# Recognizing a strand edge and its flanks on ferrous iron transport protein A

A surface that mixes nonpolar side chains, charged groups and exposed backbone poses a chemical problem: a partner must cover the greasy parts while compensating the polar groups it strips of water. The target here, ferrous iron transport protein A from Clostridia, presents such a surface to a 91-residue minibinder. All structures and outcomes below are computed predictions, not measurements, and real binding may differ.

Target sequence: MTDTILPLSQLPNGAAGTIKYLTAQGQVRRHLLDLGLVAGSRIESIRRSPAGDPTAFNIRGAIIALRNEDADQIFITIDKTMEGKNECHR

Starting binder: GEEDRYEELVEAGLDLLMEFEKKNKDFLAVMIGAKDNSILYFVSFDPPDDNSEEAFEELKKRVEKLAKRYGLESKAKYRKDKLEFIIRLKN

Here is the predicted structure of the unmutated complex.
């Protein structure tokens, strides 16, 4: 059973996910990797600014603010059971 | 207490980061809190271009002003592609 992969920008406030890969290139990619946004890392959405952009995330105890355009280049899985989708209810 | 002071510093730093990134689309800025609330770290990244120096100087001024507001010192270190700040709380 495969978890759904979605952009980090779609992680709901208070939810957590696991980083799968980045599509970012060049300097942006290098900077994100330096910050620990690497495959297997857990990341948690803390809050969105009142304007809706950027969003604050927690990764490895660090708080980062990412704009949607940057978060769109980071892909995660949400390890979360959704009713009727990933769980068999008898 | 020191936990309240750290929390205020973190909130003010987050506001600063969000305002800075809104204004400076070419930057990626990060605020890192240390375990036990003893250190607040800022890191800013930029692509190479001439506009980066102006934005770095503004970020530096704002972080230094923030640290000074709380009676703290900050250290800034510039490299080709990053500007780092450390605000250390007293023991």
């Amino acid at each position: 059973m495969t978890d759904t992969i979605l952009p980090l920008s779609q992680l709901p406030n208070g939810a957590a996910g696991t980083i799968k890969y980045l599509t970012a290139q060049g300097q942006v990619r290098r900077h994100l990797l330096d910050l620990g946004l690497v495959a297997g890392s857990r990341i948690e959405s803390i809050r969105r600014s009142p304007a809706g952009d950027p969003t604050a995330f927690n990764i490895r105890g660090a708080i980062i603010a990412l704009r949607n355009e940057d978060a769109d280049q980071i892909f995660i899985t949400i390890d979360k059971t959704m009713e009727g989708k990933n769980e068999c209810h008898r | 207490g020191e936990e309240d002071r750290y929390e205020e510093l973190v909130e003010a730093g987050l506001d600063l980061l969000m305002e800075f990134e809104k204004k400076n689309k070419d930057f990626l800025a990060v605020m890192i809190g240390a375990k036990d609330n003893s250190i607040l770290y800022f890191v800013s990244f930029d692509p190479p271009d001439d506009n980066s120096e102006e934005a770095f100087e503004e970020l530096k001024k704002r972080v230094e002003k923030l640290a000074k507001r709380y009676g703290l010192e900050s250290k800034a270190k510039y490299r080709k592609d990053k500007l780092e700040f450390i605000i250390r709380l007293k023991n």

Each variant is made from the best design so far, the incumbent, and compared with it. Substituted positions always belong to the binder.

## The first helix and the neighboring strand

The first variant changes E to D at position 11, M to H at position 18 and E to F at position 21. The starting binder has no reliable placement, so its contacts are unknown. If these substitutions are made, binding is predicted to be better, and all three are kept. D11 forms a salt bridge with target R47, and F21 lies against target R67. H18 meets target A51 and hydrogen bonds to the backbone of target D53. Together they plausibly anchor successive turns of the helix.

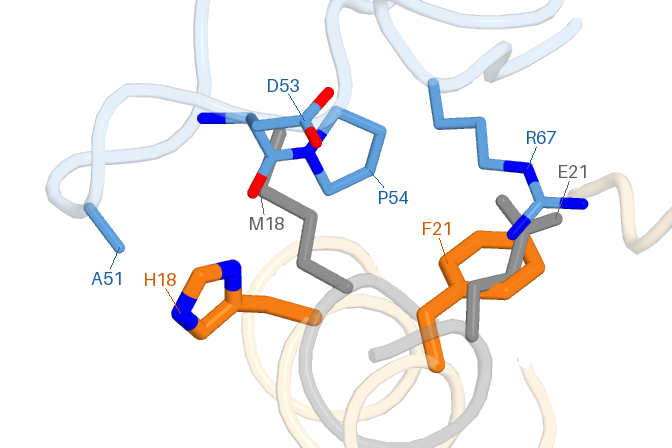
M to H at position 18 and E to F at position 21, with the old binder overlaid on the new pose: old side chains gray, new ones orange, and target A51, D53, P54 and R67 blue. Here and below, any dashes link polar atoms that lie close in one sampled model; a bond that most other predictions lack is treated as absent in the text.

Next come H to W at position 18, K to R at position 25 and D to N at position 46. H18 holds the target's A51 and D53, the K25 backbone bonds to target R67, and D46 grazes target Q27. With these in place, the modelled binder appears to underperform the incumbent. W18 covers target S49, P54 and A56 but lacks histidine's hydrogen bond. R25 pairs with target E69 while approaching the like-charged R67. The lost bond or the repulsion may be responsible.

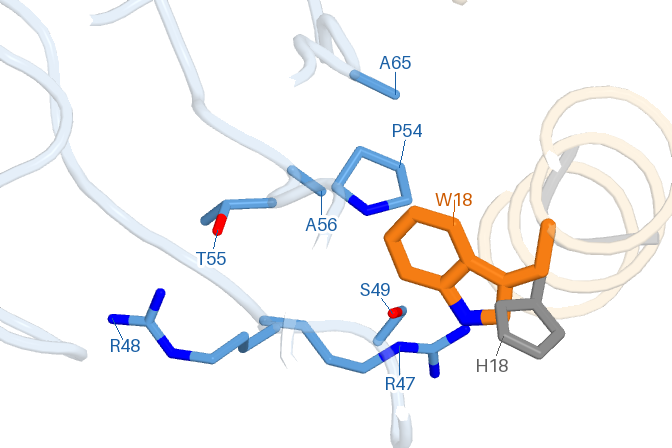
H to W at position 18, with the old binder overlaid on the new pose, near target S49, P54 and A56.

Another variant changes D to E at position 11, H to N at position 18 and M to Q at position 31. D11 and H18 engage target R47, A51 and D53, while M31 rests on target A65 and pairs with its backbone. Against the target, this variant is predicted to perform far worse than the incumbent. No dependable pose emerges, perhaps because helix and strand are disturbed together.

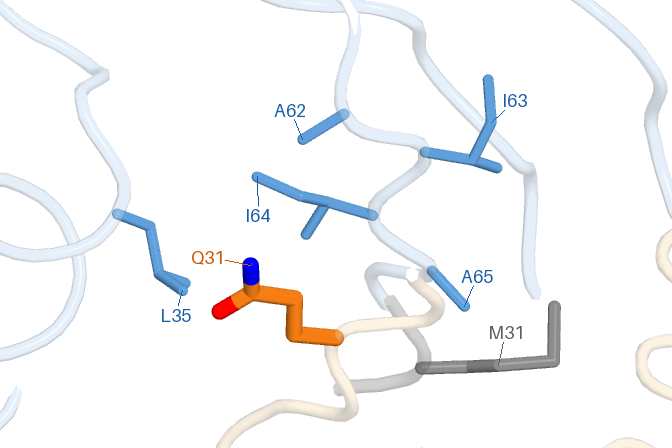
M to Q at position 31, near target L35, I63, I64 and A65.

F to I at position 21, L to M at position 28 and M to F at position 31 replace residues that touch, respectively, the target's R67, its H31 and D70, and its A65. If these substitutions are made, predicted binding is poorer. I21 adds target D53 and P54, and M28 meets target V28 and H31. F31 turns to target L35 and I64 and loses the A65 backbone bond, for which the new packing may not compensate.

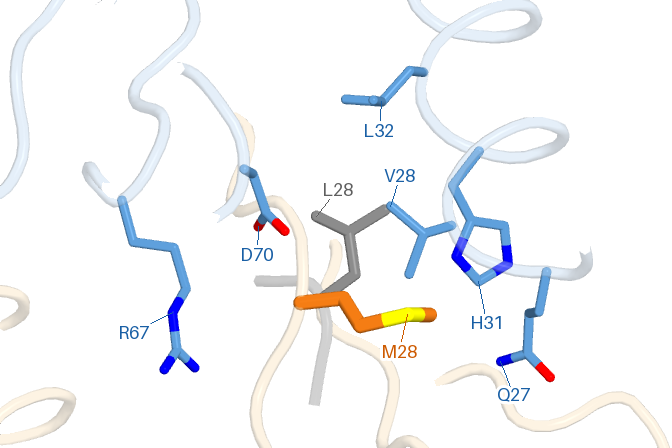
L to M at position 28, near target V28, H31 and D70.

D to N at position 15 accompanies I to N at position 32. D15 brushes target S49, and I32 lies against target L35. With this pair in place, the binder is expected to underperform the incumbent. N15 remains peripheral, while N32 gains a backbone bond to target I63 but leaves L35. An amide is probably a poor partner for that leucine.

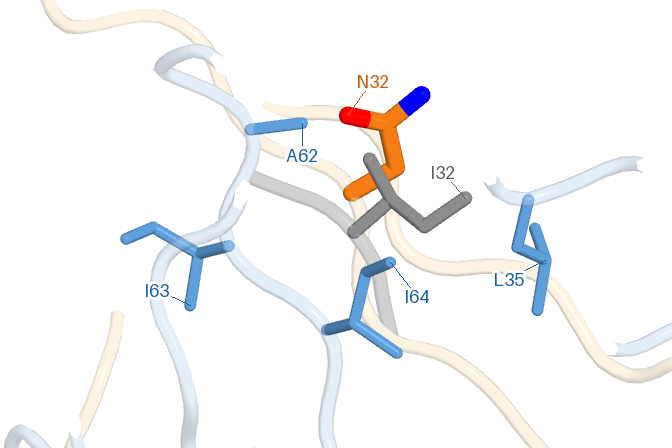
I to N at position 32, near target L35 and I63.

## Around the target's proline and arginines

L to M at position 17 comes with K to R at position 25. L17 rests on target P54, and the K25 backbone bonds to target R67. Against the target, this variant is predicted to perform on par with the incumbent, which stays. Both contacts persist, although binder L14 leaves P54. Each substitution preserves its side chain's character, which may explain the tie.

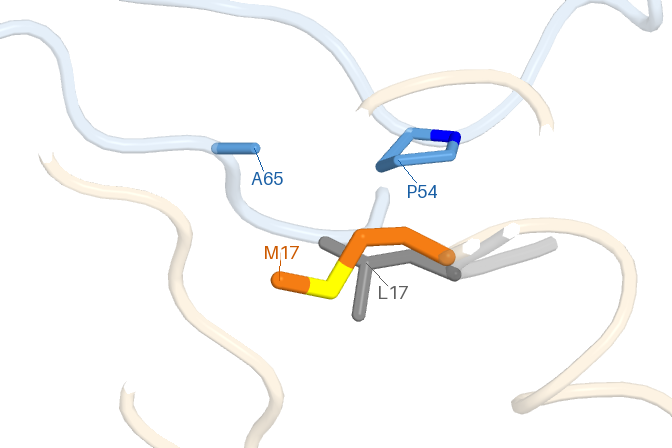
L to M at position 17, beside target P54 and A65.

The next variant has F to K at position 21, D to S at position 26 and M to I at position 31. F21 covers target R67, D26 grazes it, and M31 pairs with target A65. If these substitutions are made, binding is expected to be poorer. The pose becomes uncertain, so repulsion between lysine and R67 is only a conjecture.

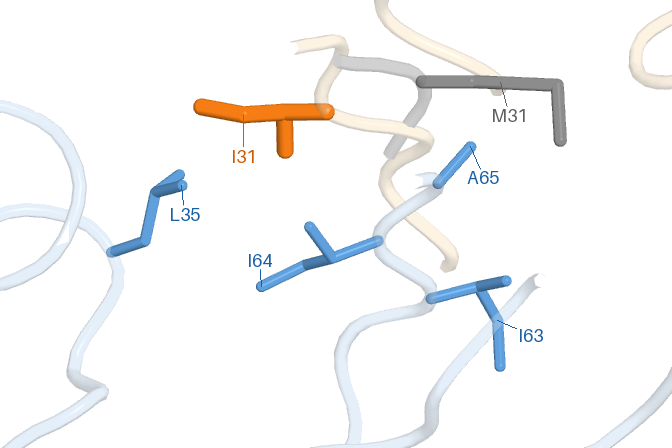
M to I at position 31, near target L35, I63, I64 and A65.

Y to L at position 6, L to M at position 14 and L to S at position 28 follow. Y6 touches target I63; L14 spans target R47, S49, P54 and A56; L28 meets target H31 and D70. With these in place, the modelled binder appears to underperform the incumbent. L6 loses steady contact, M14 reaches target T55 and A65, and the S28 backbone bonds to target R67. The pose shifts, breaking the backbone bonds of binder K25 and M31, a likely cost despite fresh packing elsewhere.

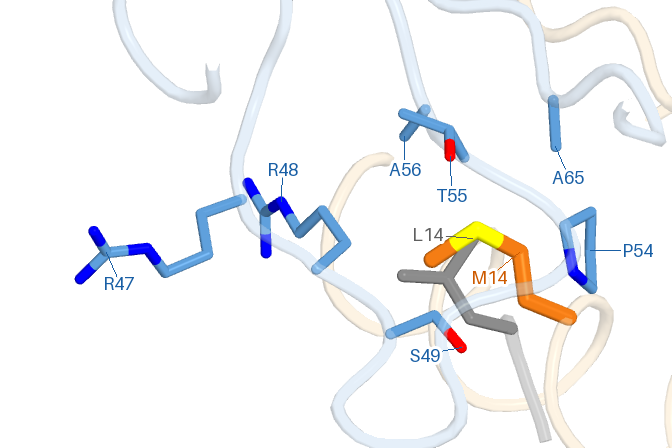
L to M at position 14, among target R47, S49, P54, T55, A56 and A65.

Y to I at position 6, E to F at position 7 and F to L at position 21 alter the partners of target I63, R47 and R67, with E7 supplying a salt bridge. Against the target, this variant is predicted to perform far worse. It finds no reliable placement, possibly because several supports along the helix change at once.

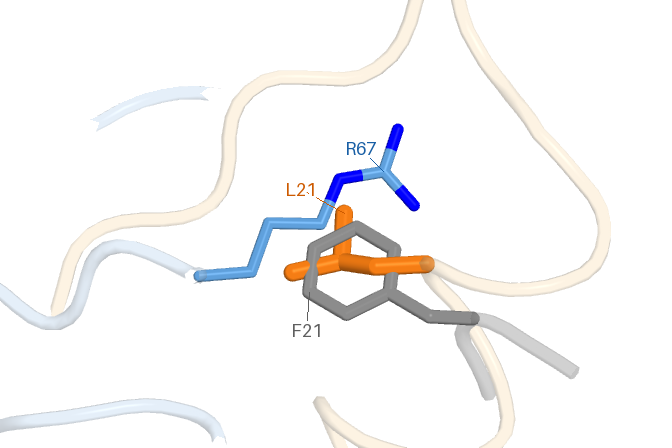
F to L at position 21, beside target R67.

L to M at position 14 now joins V to T at position 30. L14 spans target R47, S49, P54 and A56, and V30 touches target L35 and I64. If both substitutions are made, predicted binding is better, and this variant becomes the incumbent. M14 leaves R47 and adds target T55 and A65. T30 retains L35 and hydrogen bonds to the A65 backbone. Methionine's reach, threonine's hydroxyl or both may account for the gain.

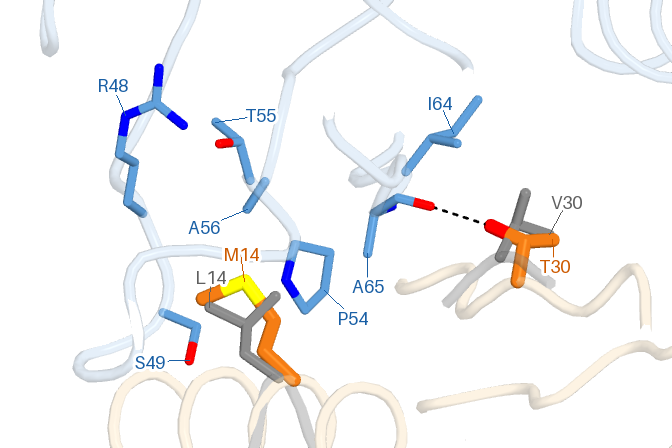
L to M at position 14 and V to T at position 30, near target P54, T55, A56, I64 and A65.

## The flanks of the interface

E to R at position 7, L to Y at position 17 and K to E at position 25 come next. E7 now only grazes target R47, L17 brushes target P54 and A65, and the K25 backbone bonds to target R67. With these in place, the binder is expected to fall far short of the incumbent. No trustworthy pose remains. Repulsion near R47 and crowding by tyrosine are possible causes.

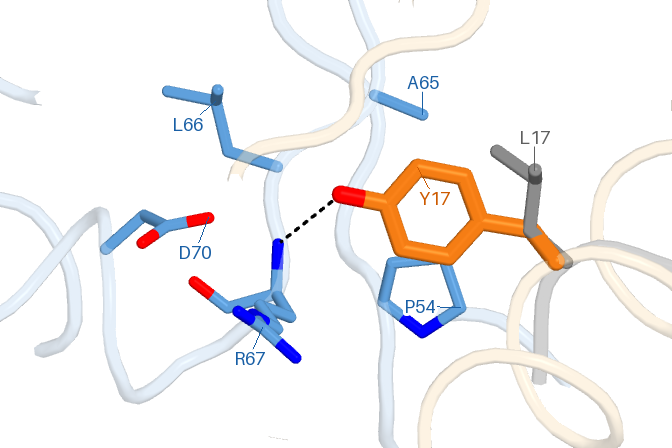
L to Y at position 17, near target P54, A65, L66 and R67.

E to L at position 7 and K to Q at position 35 replace residues that lightly touch target R47 and G61. Against the target, this variant is predicted to perform far worse. L7 still grazes R47, Q35 has no stable partner, and binder K25 loses its bond to target R67. These small changes do not explain so large a decline.

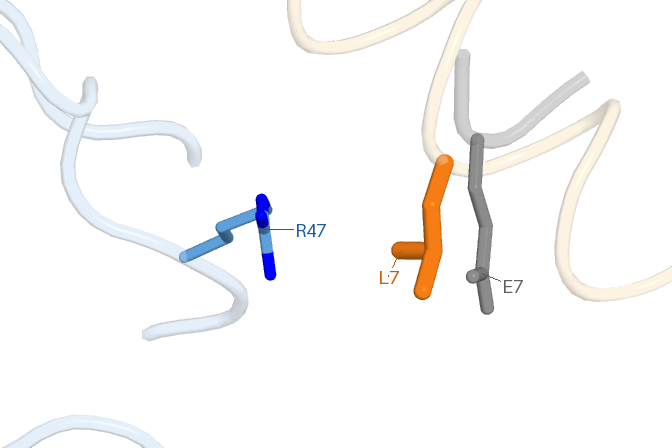
E to L at position 7, beside target R47.

L to I at position 17 accompanies F to A at position 21. L17 skims target P54 and A65, while F21 covers target R67. If both substitutions are made, binding is expected to be much poorer. I17 settles on P54 and A21 still meets R67, but binder T30 loses its hydrogen bond. A methyl group probably replaces little of what an aromatic ring offers arginine.

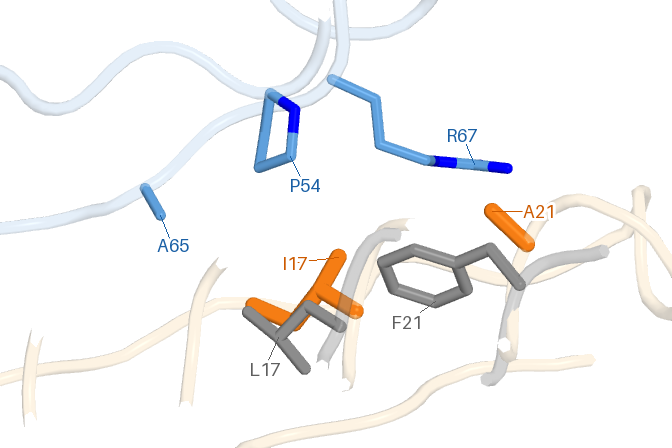
L to I at position 17 and F to A at position 21, near target P54, A65 and R67.

L to E at position 28 and F to Y at position 45 change two residues lying against target H31. With these in place, the modelled binder appears to underperform the incumbent by a wide margin. Its placement is uncertain, but burying a carboxylate where leucine sat could be costly.

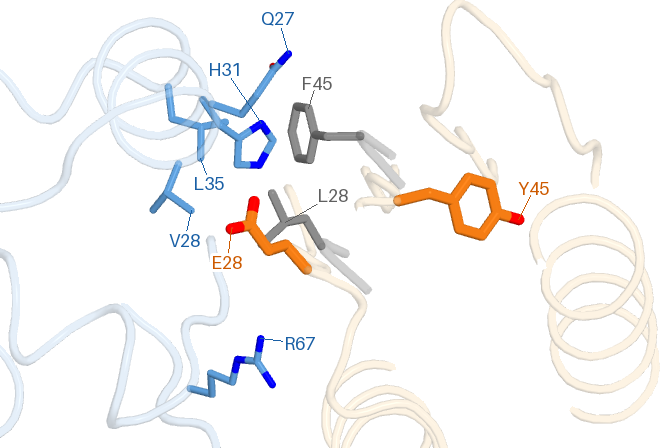
L to E at position 28 and F to Y at position 45, near target Q27, V28 and H31.

Another variant combines L to M at position 17, A to I at position 29 and F to Y at position 45. L17 skims target P54 and A65, A29 has no steady partner, and F45 touches target H31. Against the target, it is predicted to perform far better, and it becomes the incumbent. M17 fits against target P54, A65 and L66. I29 grazes target R67 and D70, and Y45 brushes target Q27. Binder F21 spreads onto target D53 and P54, while binder T30 switches its hydrogen bond to H31. Fuller packing around the proline may help, but M17 earlier appeared in a tie, so the gain probably depends on context.

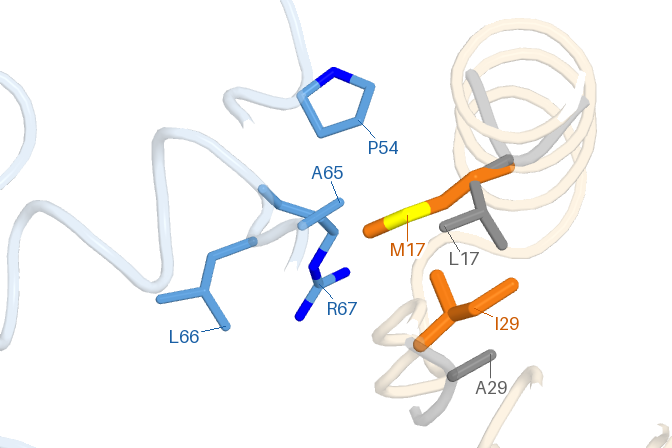
L to M at position 17 and A to I at position 29, near target P54, A65, L66 and R67.

F to G at position 21 comes with G to M at position 33 and Y to L at position 70. F21 covers target D53, P54 and R67, G33 pairs with the backbone of target I63, and Y70 has no steady contact. If these substitutions are made, predicted binding is far poorer. M33 keeps the pairing and adds packing on I63, L70 stays uninvolved, and G21 offers only a backbone bond to R67. Binder E7, M14 and H18 each lose a contact, suggesting that flexible glycine in place of the ring loosens the helix's hold.

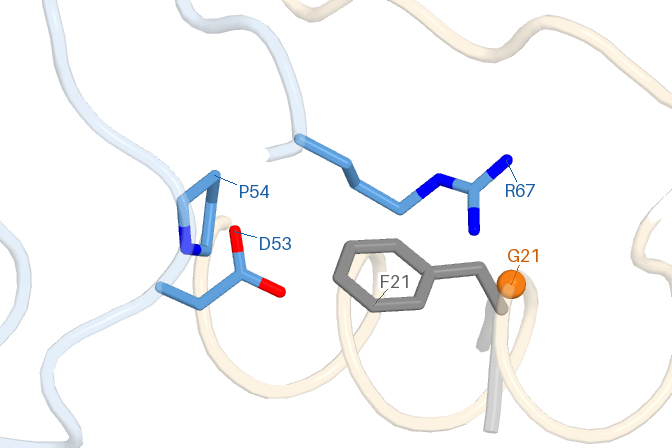
F to G at position 21, beside target D53, P54 and R67.

## The assembled interface

The best design overall carries D11, M14, M17, H18, F21, I29, T30 and Y45. Its interface is modelled with confidence, and it is predicted to bind far better than the starting binder.

Final binder: GEEDRYEELVDAGMDLMHEFFKKNKDFLITMIGAKDNSILYFVSYDPPDDNSEEAFEELKKRVEKLAKRYGLESKAKYRKDKLEFIIRLKN

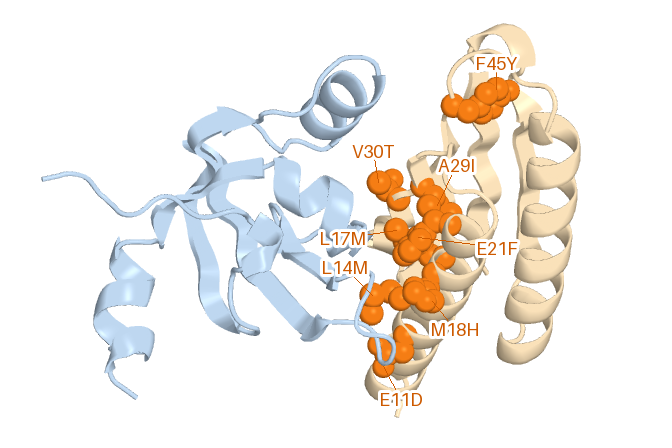
The final complex, with the target pale blue, the binder pale orange and side chains that differ from the start as orange spheres.

The predictions favor a helix and a strand working together. On the binder's helix, they favor acids at positions 7 and 11 near target R47, and flexible nonpolar side chains at 14 and 17 over target P54 and A65. Histidine at 18 suits the backbone of target D53, and an aromatic ring at 21 suits target P54 and R67.

On the binder's strand, they favor methionine at 31 and glycine at 33, whose backbones pair with target A65 and I63. Nonpolar side chains at 28 and 32 cover target V28, H31 and L35, while threonine at 30 offers H31 a hydrogen bond.

Variants that remove the acid at 7 or the ring at 21, put polar groups at 28 or 32, or break the strand pairing all fare worse in prediction. Because substitutions always come in groups, these preferences are inferred from recurring patterns, not isolated effects.